A minibinder against a Saprospiraceae translation initiation factor

The starting design was an 84-residue helical minibinder that laid its second and third helices against a translation initiation factor from a Saprospiraceae bacterium. All structures and binding outcomes here were computed, and none was checked by experiment.

Target sequence: MNKKNKPLNDLSQLNLAYSTNPNQSFDQEDDEVEISPKNKQKIRVRLDTRLRAGKAVTRIDGLEESDKVLEEMCKKFKQKCGVGGSVKEGEIMIQGDHVQKIIAELISLGYKDTKRSGG

Starting binder sequence: SEKELRNAALERATVRRFERIVDSILEETDDYEEAAELIGLQTAGARDALEEISGDKDFAFEVMDKLVDIAEEKLEAFEKRLNQ

Predicted complex (target, then binder):
């Protein structure tokens, strides 16, 4: 879980005795300009039973988040549902029929345009 | 890692067996819905077996999804053949 963070162009934080130092907290703020607000993302959650003999998959589509955020969300959904899952091509896929639980969770996280879609 | 190598071998074996079974179903069946149903049973069985053998729910799930993709491609070709 070790993530390296580098300050962008900031020399004022140079600590001579602490070369492993505290970082400035500004590098990831630049990406917020391009991130869609949660309540404007059109999230659709559907049940996919095709060619699975009733072993359904819950698919979450429409998330406009980075791959890192998608993987974190997927991990939370897997833990909450007690099942397997993965991120593929910008979709989160969760084993089983968890459509209602996942819609509720997404809405609680601020994704208010989340709806069940047919499938 | 050893887990990754084992899972790669399991996936490869599973895909090859699945393709042979699907090809057999499509050769013996002339009804699209019957073929799709029989193939669906195979994808579900493969996932269950992979989960049991590997102990890895995510791996089994990912392989099953790949098997479904393969099946969709083969069923599309089958459907075109039926419509000709």
């Amino acid at each position: 879980m070790n993530k390296k963070n580098k300050p962008l162009n900031d020399l004022s934080q140079l600590n001579l005795a602490y070369s492993t130092n505290p970082n400035q907290s500004f590098d990831q703020e630049d990406d917020e300009v391009e991130i869609s607000p949660k309540n404007k993302q059109k999230i659709r959650v559907r049940l996919d039973t095709r060619l699975r003999a009733g072993k359904a998959v819950t698919r979450i589509d429409g998330l406009e988040e980075s791959d890192k955020v998608l993987e974190e969300m997927c991990k939370k959904f897997k833990q909450k549902c007690g099942v397997g899952g993965s991120v593929k091509e910008g979709e989160i896929m969760i084993q089983g029929d968890h459509v209602q639980k996942i819609i509720a969770e997404l809405i609680s996280l601020g994704y208010k345009d989340t709806k069940r879609s047919g499938g | 890692s050893e887990k990754e190598l084992r899972n790669a071998a399991l996936e490869r074996a599973t895909v090859r067996r699945f393709e042979r079974i699907v090809d057999s179903i499509l050769e013996e069946t002339d009804d699209y819905e019957e073929a799709a149903e029989l193939i669906g049973l195979q994808t579900a069985g493969a996932r269950d077996a992979l989960e049991e053998i590997s102990g890895d729910k995510d791996f089994a799930f990912e392989v099953m999804d790949k098997l479904v993709d393969i099946a969709e491609e083969k069923l599309e070709a089958f459907e075109k053949r039926l419509n000709q």

Both helices met a target loop running from Arg50 to Lys55. From binder helix 2, Thr43 hydrogen-bonded to the backbone of target Leu51, while Ala44, Arg47 and Asp48 gathered around target Lys55. From helix 3, Val68 and Leu75 rested against Leu51, and Glu72 paired with target Arg50. Nearer the start of that helix, Phe61 lay across the target's strands, and Asp58 formed a salt bridge with target Lys78.

In each round, mutations were made in the parent, meaning the best design up to that point. All mutated positions belong to the binder.

Round 1. Asp65Glu, in helix 3, was predicted to be advantageous and was carried forward. The aspartate had formed salt bridges with target Arg52, Arg59 and Lys88 and touched Met93. Glutamate kept only the Arg52 bridge and the Met93 contact. Its extra methylene may have allowed a better approach to Arg52, but the contacts alone did not explain the gain.

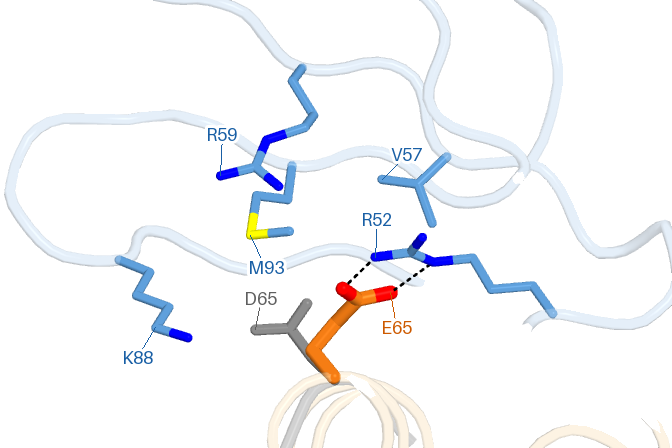
Asp65Glu beside target Arg52, Val57, Arg59, Lys88 and Met93, with the old side chain gray, the new one orange and target residues blue. Dashes in these pictures mark polar contacts in a single prediction; only those that persist from model to model count as bonds in the text.

Round 2. Val68Gln made predicted binding much weaker, and the parent stayed. This helix 3 valine had rested against target Leu51 and Arg52, whereas the variant could not be placed reliably on the target. A compact, nonpolar side chain probably suited that spot better than a longer one whose amide needs hydrogen-bond partners.

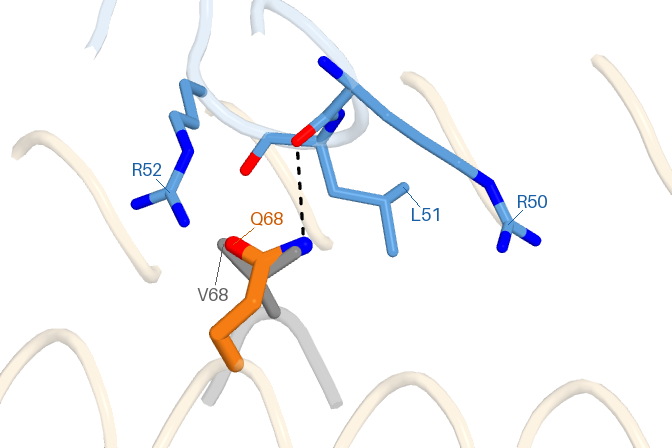
Val68Gln with target Arg50, Leu51 and Arg52.

Round 3. Gly40Met, in helix 2, gave a poorer predicted binder and was dropped. Glycine had only grazed target Leu51, Arg52 and Ala53, and methionine pressed against all of them. More contact did not mean a better fit, perhaps because the long side chain crowded a place where helix and loop ran close together.

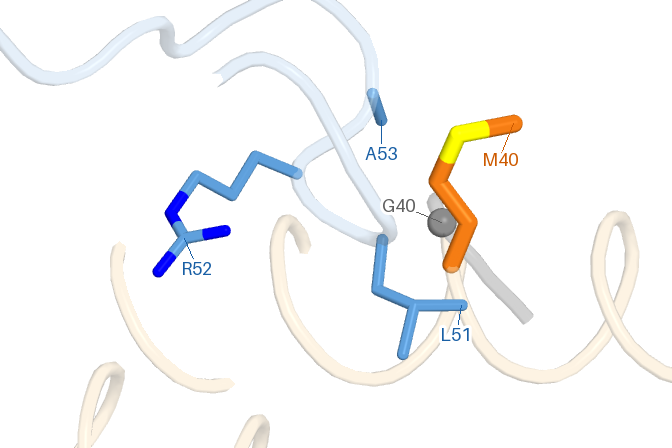
Gly40Met next to target Leu51, Arg52 and Ala53.

Round 4. Ala71Leu was predicted to be severely damaging and was not kept. The alanine, in helix 3, had made only glancing contact with target Leu51, and with leucine there was no dependable model of the complex. Although two leucines are chemically well matched, there may have been too little room for the added bulk.

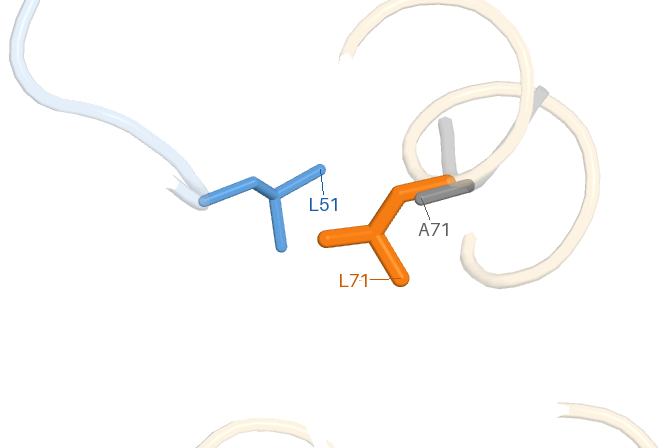
Ala71Leu near target Leu51, with the variant overlaid on the parent's pose.

Round 5. Gly40Leu was expected to hurt greatly, so the parent was retained. Where glycine had sat lightly against target Leu51, Arg52 and Ala53, leucine left the binding arrangement uncertain. Crowding was again a plausible cause, since branched leucine has fewer ways to bend aside than methionine.

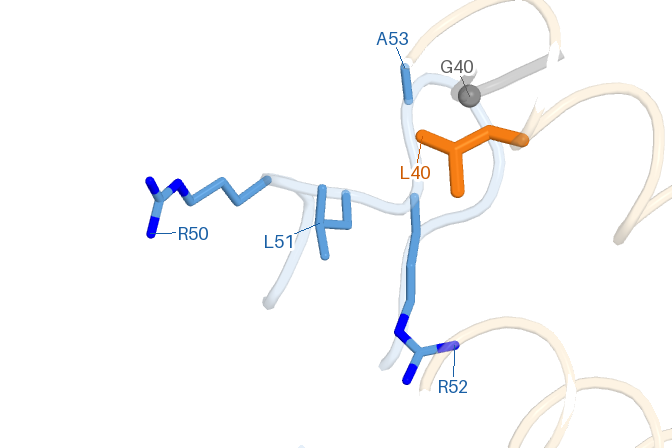
Gly40Leu alongside target Arg50, Leu51, Arg52 and Ala53.

Round 6. Asp69Trp and Leu75Gln, both in helix 3, together gave a far poorer predicted binder and were discarded. In the parent, Asp69 formed a salt bridge with target Lys88, and Leu75 lay against target Leu51. The variant, which had no trustworthy placement, gave up a complementary charge and a hydrophobic partner at once, so the blame could not be divided.

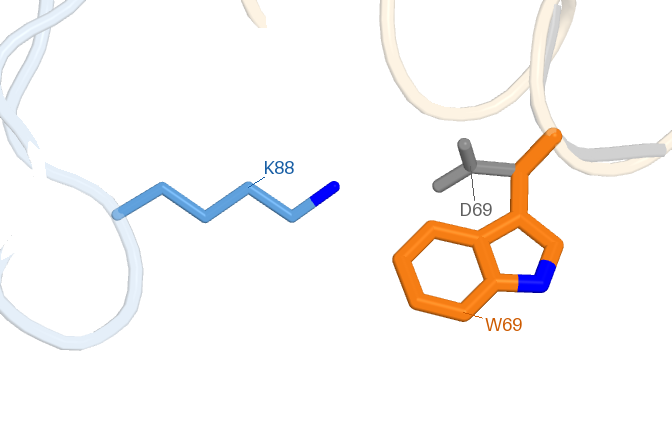
Asp69Trp and target Lys88, with the variant superimposed on the parent's pose.

Round 7. Asp48Glu, in helix 2, was predicted to be tolerated, with no clear change, and the parent kept its aspartate. The salt bridge to target Lys55 dwindled to a faint contact, and binder Ala44 and Arg47 no longer lay against that lysine. The positive charges of Arg47 and Lys55 also moved apart, so reduced repulsion may have offset the losses.

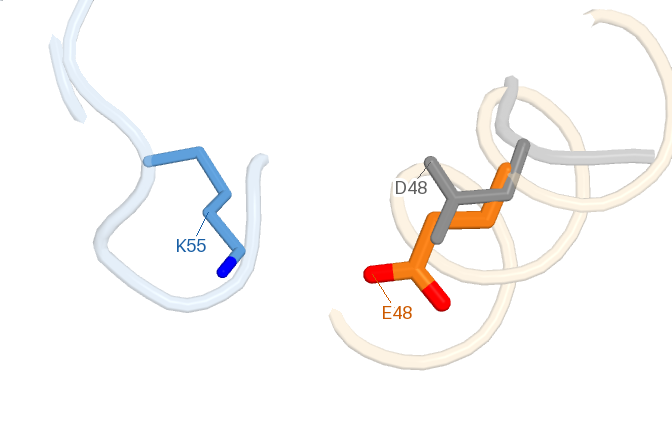
Asp48Glu with target Lys55.

Round 8. With Glu62Asn and Val68Tyr in helix 3, predicted binding was far weaker, and neither was adopted. Glu62 had touched target Ser86, and Val68 had fitted against target Leu51 and Arg52. No reliable complex emerged for the variant. Trouble with a large ring at position 68 would agree with round 2, though the change at position 62 could also have contributed.

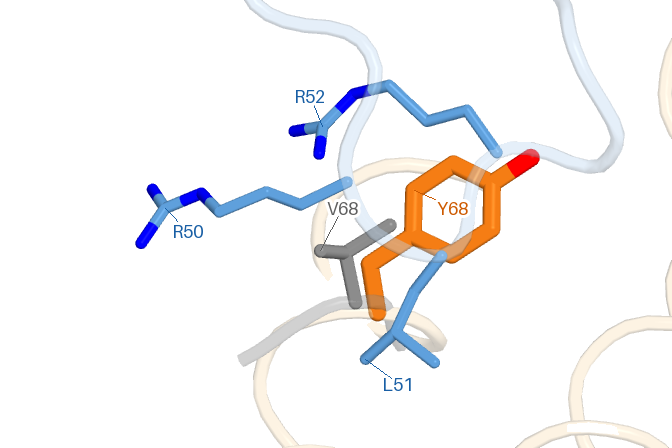
Val68Tyr beside target Arg50, Leu51 and Arg52.

Round 9. Arg47Asp, in helix 2, was predicted to be very harmful and was rejected. The arginine had lain against target Lys55 despite their like charges, so an acid might have seemed a natural partner, yet the variant could not be positioned with confidence. The hydrocarbon stretch of arginine probably supplied packing that the short aspartate could not. The new charge also sat next to binder Asp48, where repulsion was possible.

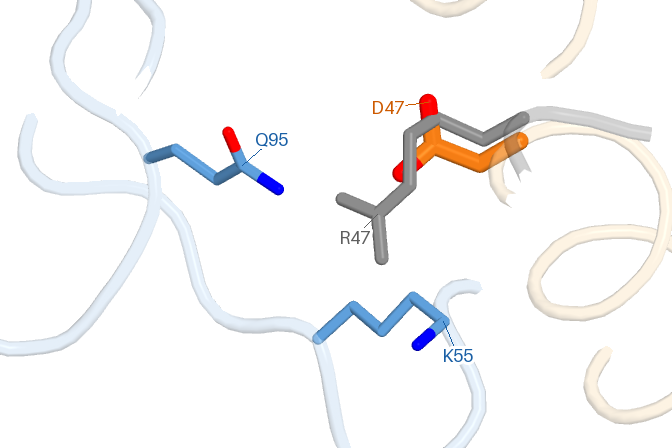
Arg47Asp with target Lys55 and Gln95, the variant laid over the parent's pose.

Round 10. Gly40Ala made predicted binding stronger, and this variant became the parent. Alanine settled against target Leu51 and Ala53, which glycine had only brushed, and binder Met64 gained a contact with target Lys55. A single methyl group apparently filled a space too tight for methionine or leucine. Alanine also favors a helix more than glycine does, which may have helped.

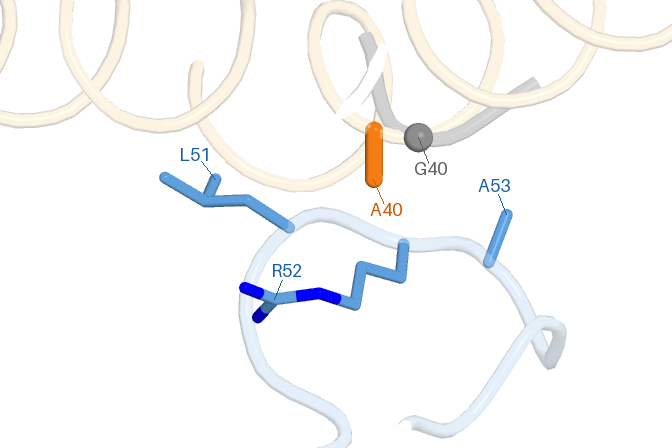
Gly40Ala with target Leu51, Arg52 and Ala53.

Round 11. Ala40Trp with Arg47Phe was expected to hurt badly, and the parent stood. Ala40 had fitted against target Leu51 and Ala53, and Arg47 against target Lys55 and Gln95. With both aromatic rings on helix 2, the binder had no convincing placement. Earlier results at position 40 made tryptophan a likely culprit, but the effect of phenylalanine was not isolated.

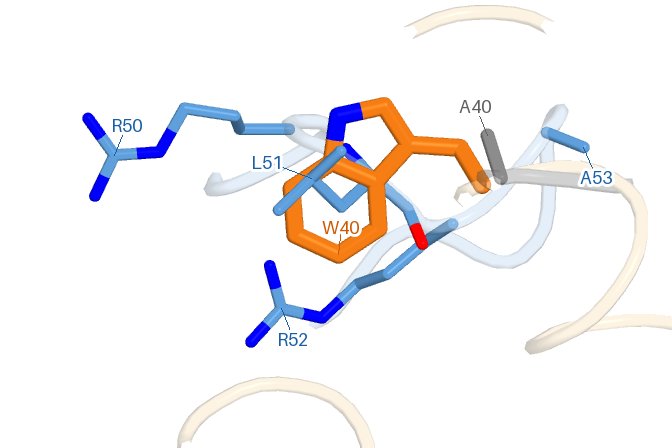
Ala40Trp near target Arg50, Leu51, Arg52 and Ala53, with the variant set on the parent's pose.

Round 12. Ala36Met and Arg47Leu, both in helix 2, were together predicted to be helpful and were carried forward. Ala36 had scarcely reached target Leu51, whereas methionine lay against both Arg50 and Leu51. Leucine at position 47 gave up the contact with target Gln95 but stayed against Lys55, now without a like charge. Binder Glu72 also gained a contact with Leu51. Better coverage of the loop, relief of repulsion or both could have accounted for the gain.

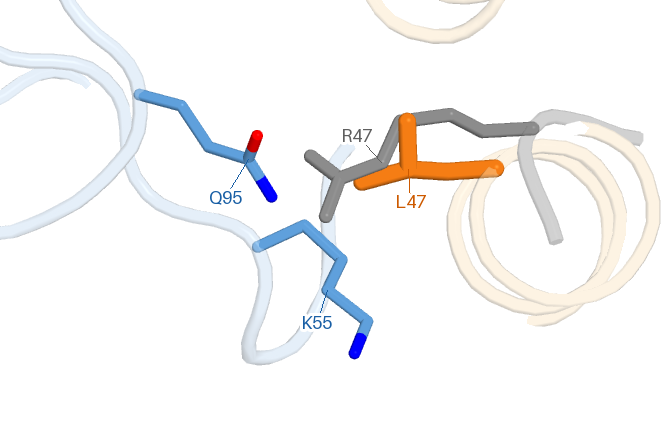
Arg47Leu beside target Lys55 and Gln95.

Round 13. Thr43Ala produced a much poorer predicted binder and was set aside. The threonine, in helix 2, had hydrogen-bonded to the backbone of target Leu51. Alanine has no hydroxyl group, and the variant's position on the target became uncertain. This suggested that the bond helped hold the loop in register with the helix.

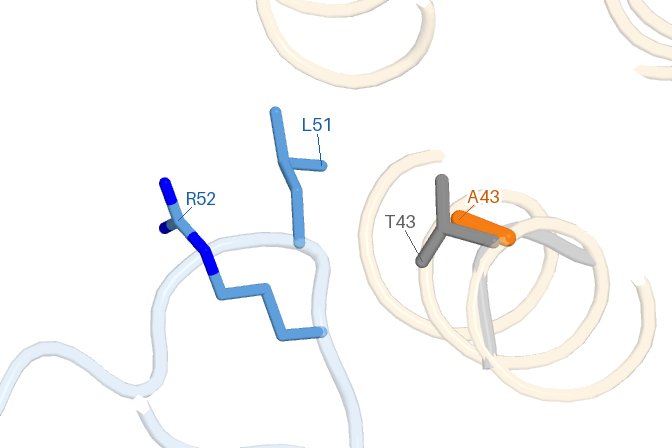
Thr43Ala with target Leu51 and Arg52, the variant overlaid on the parent's pose.

Round 14. The helix 2 pair Ala40Met and Glu51Arg was predicted to be highly damaging, leaving the parent unchanged. Ala40 had nestled against target Leu51, Arg52 and Ala53, while binder Glu51 had no consistent contact with the target. The variant yielded no dependable complex. Methionine at position 40 had already been unfavorable alone, so crowding was a reasonable inference, although a cost from the charge reversal could not be excluded.

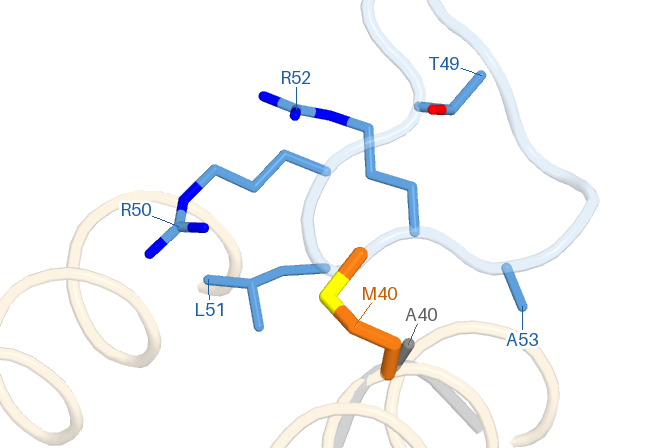
Ala40Met by target residues Thr49 to Ala53, with the variant superimposed on the parent's pose.

Round 15. Glu37Arg, in helix 2, gave a better predicted binder and became part of the parent. Neither the glutamate nor the arginine made lasting contact with the target, so the contacts did not explain the result. An effect on charge balance within the acidic binder was one possibility.

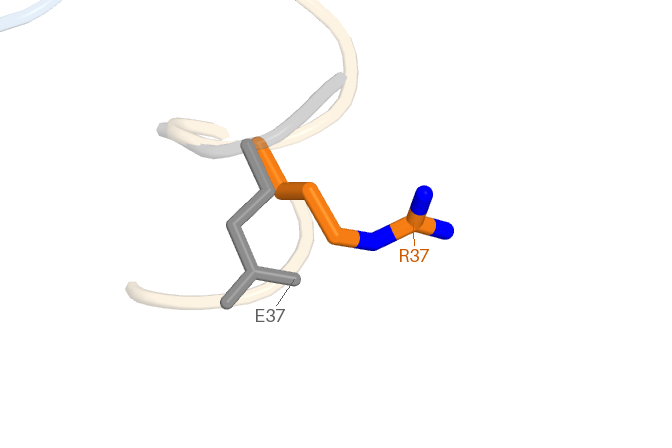
Glu37Arg, with no target residue near enough to be drawn.

Round 16. After Asp58Ser, in helix 3, predicted binding was much weaker, and the mutation was not kept. Aspartate had lain against target Lys78, formed a salt bridge with it and hydrogen-bonded to the backbone of target Gly85. Serine offered only a hydrogen bond to Lys78. The binder shifted, and its distant Glu72 lost both packing and a salt bridge with target Arg50. Asp58 therefore seemed to help anchor the whole helix.

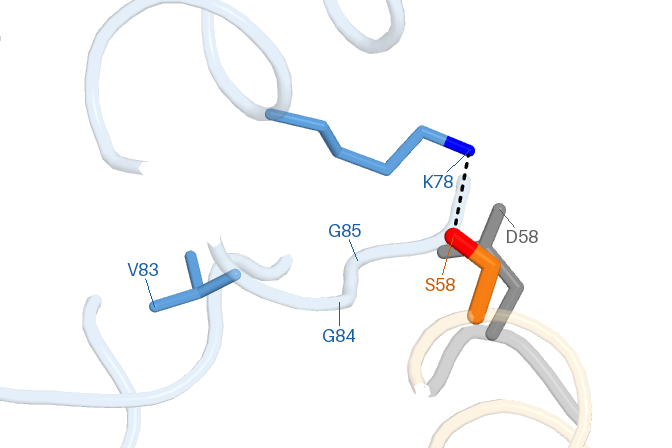
Asp58Ser with target Lys78, Val83, Gly84 and Gly85.

The best design overall came from round 15 and carried Ala36Met, Glu37Arg, Gly40Ala, Arg47Leu and Asp65Glu. It was a far better predicted binder than the starting design, and its interface was modelled with confidence.

Final binder sequence: SEKELRNAALERATVRRFERIVDSILEETDDYEEAMRLIALQTAGALDALEEISGDKDFAFEVMEKLVDIAEEKLEAFEKRLNQ

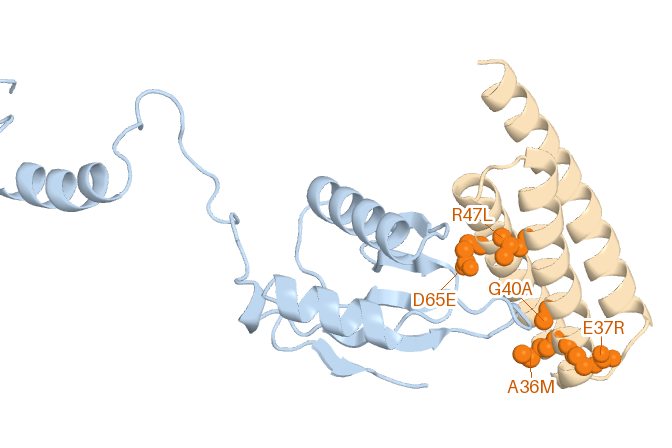
The whole final complex, with the target pale blue, the binder pale orange and the side chains that differ from the start as orange spheres.

Taken together, the predictions favored a close, largely nonpolar fit around target Leu51, provided by binder Met36, Ile39, Ala40, Val68 and Leu75, with Thr43 bonding to the loop backbone. Size mattered here: alanine was the best residue tried at position 40, valine at 68 and alanine at 71. Beside target Lys55, the favored design had an uncharged aliphatic side chain at position 47, although that leucine was tested only together with Met36.

Around this core, the predictions favored acids facing the target's basic residues, most clearly Asp58 at Lys78 and Glu65 at Arg52. Binder Asp48, Asp69 and Glu72 paired with target Lys55, Lys88 and Arg50, respectively, and position 48 also accepted glutamate. Binder Phe61 covered the target's strands but was never varied. The changes to avoid, by these predictions, were bulk at positions 40 and 71, a longer polar side chain at 68, a short acid at 47, and loss of either the Thr43 hydroxyl or the Asp58 carboxylate.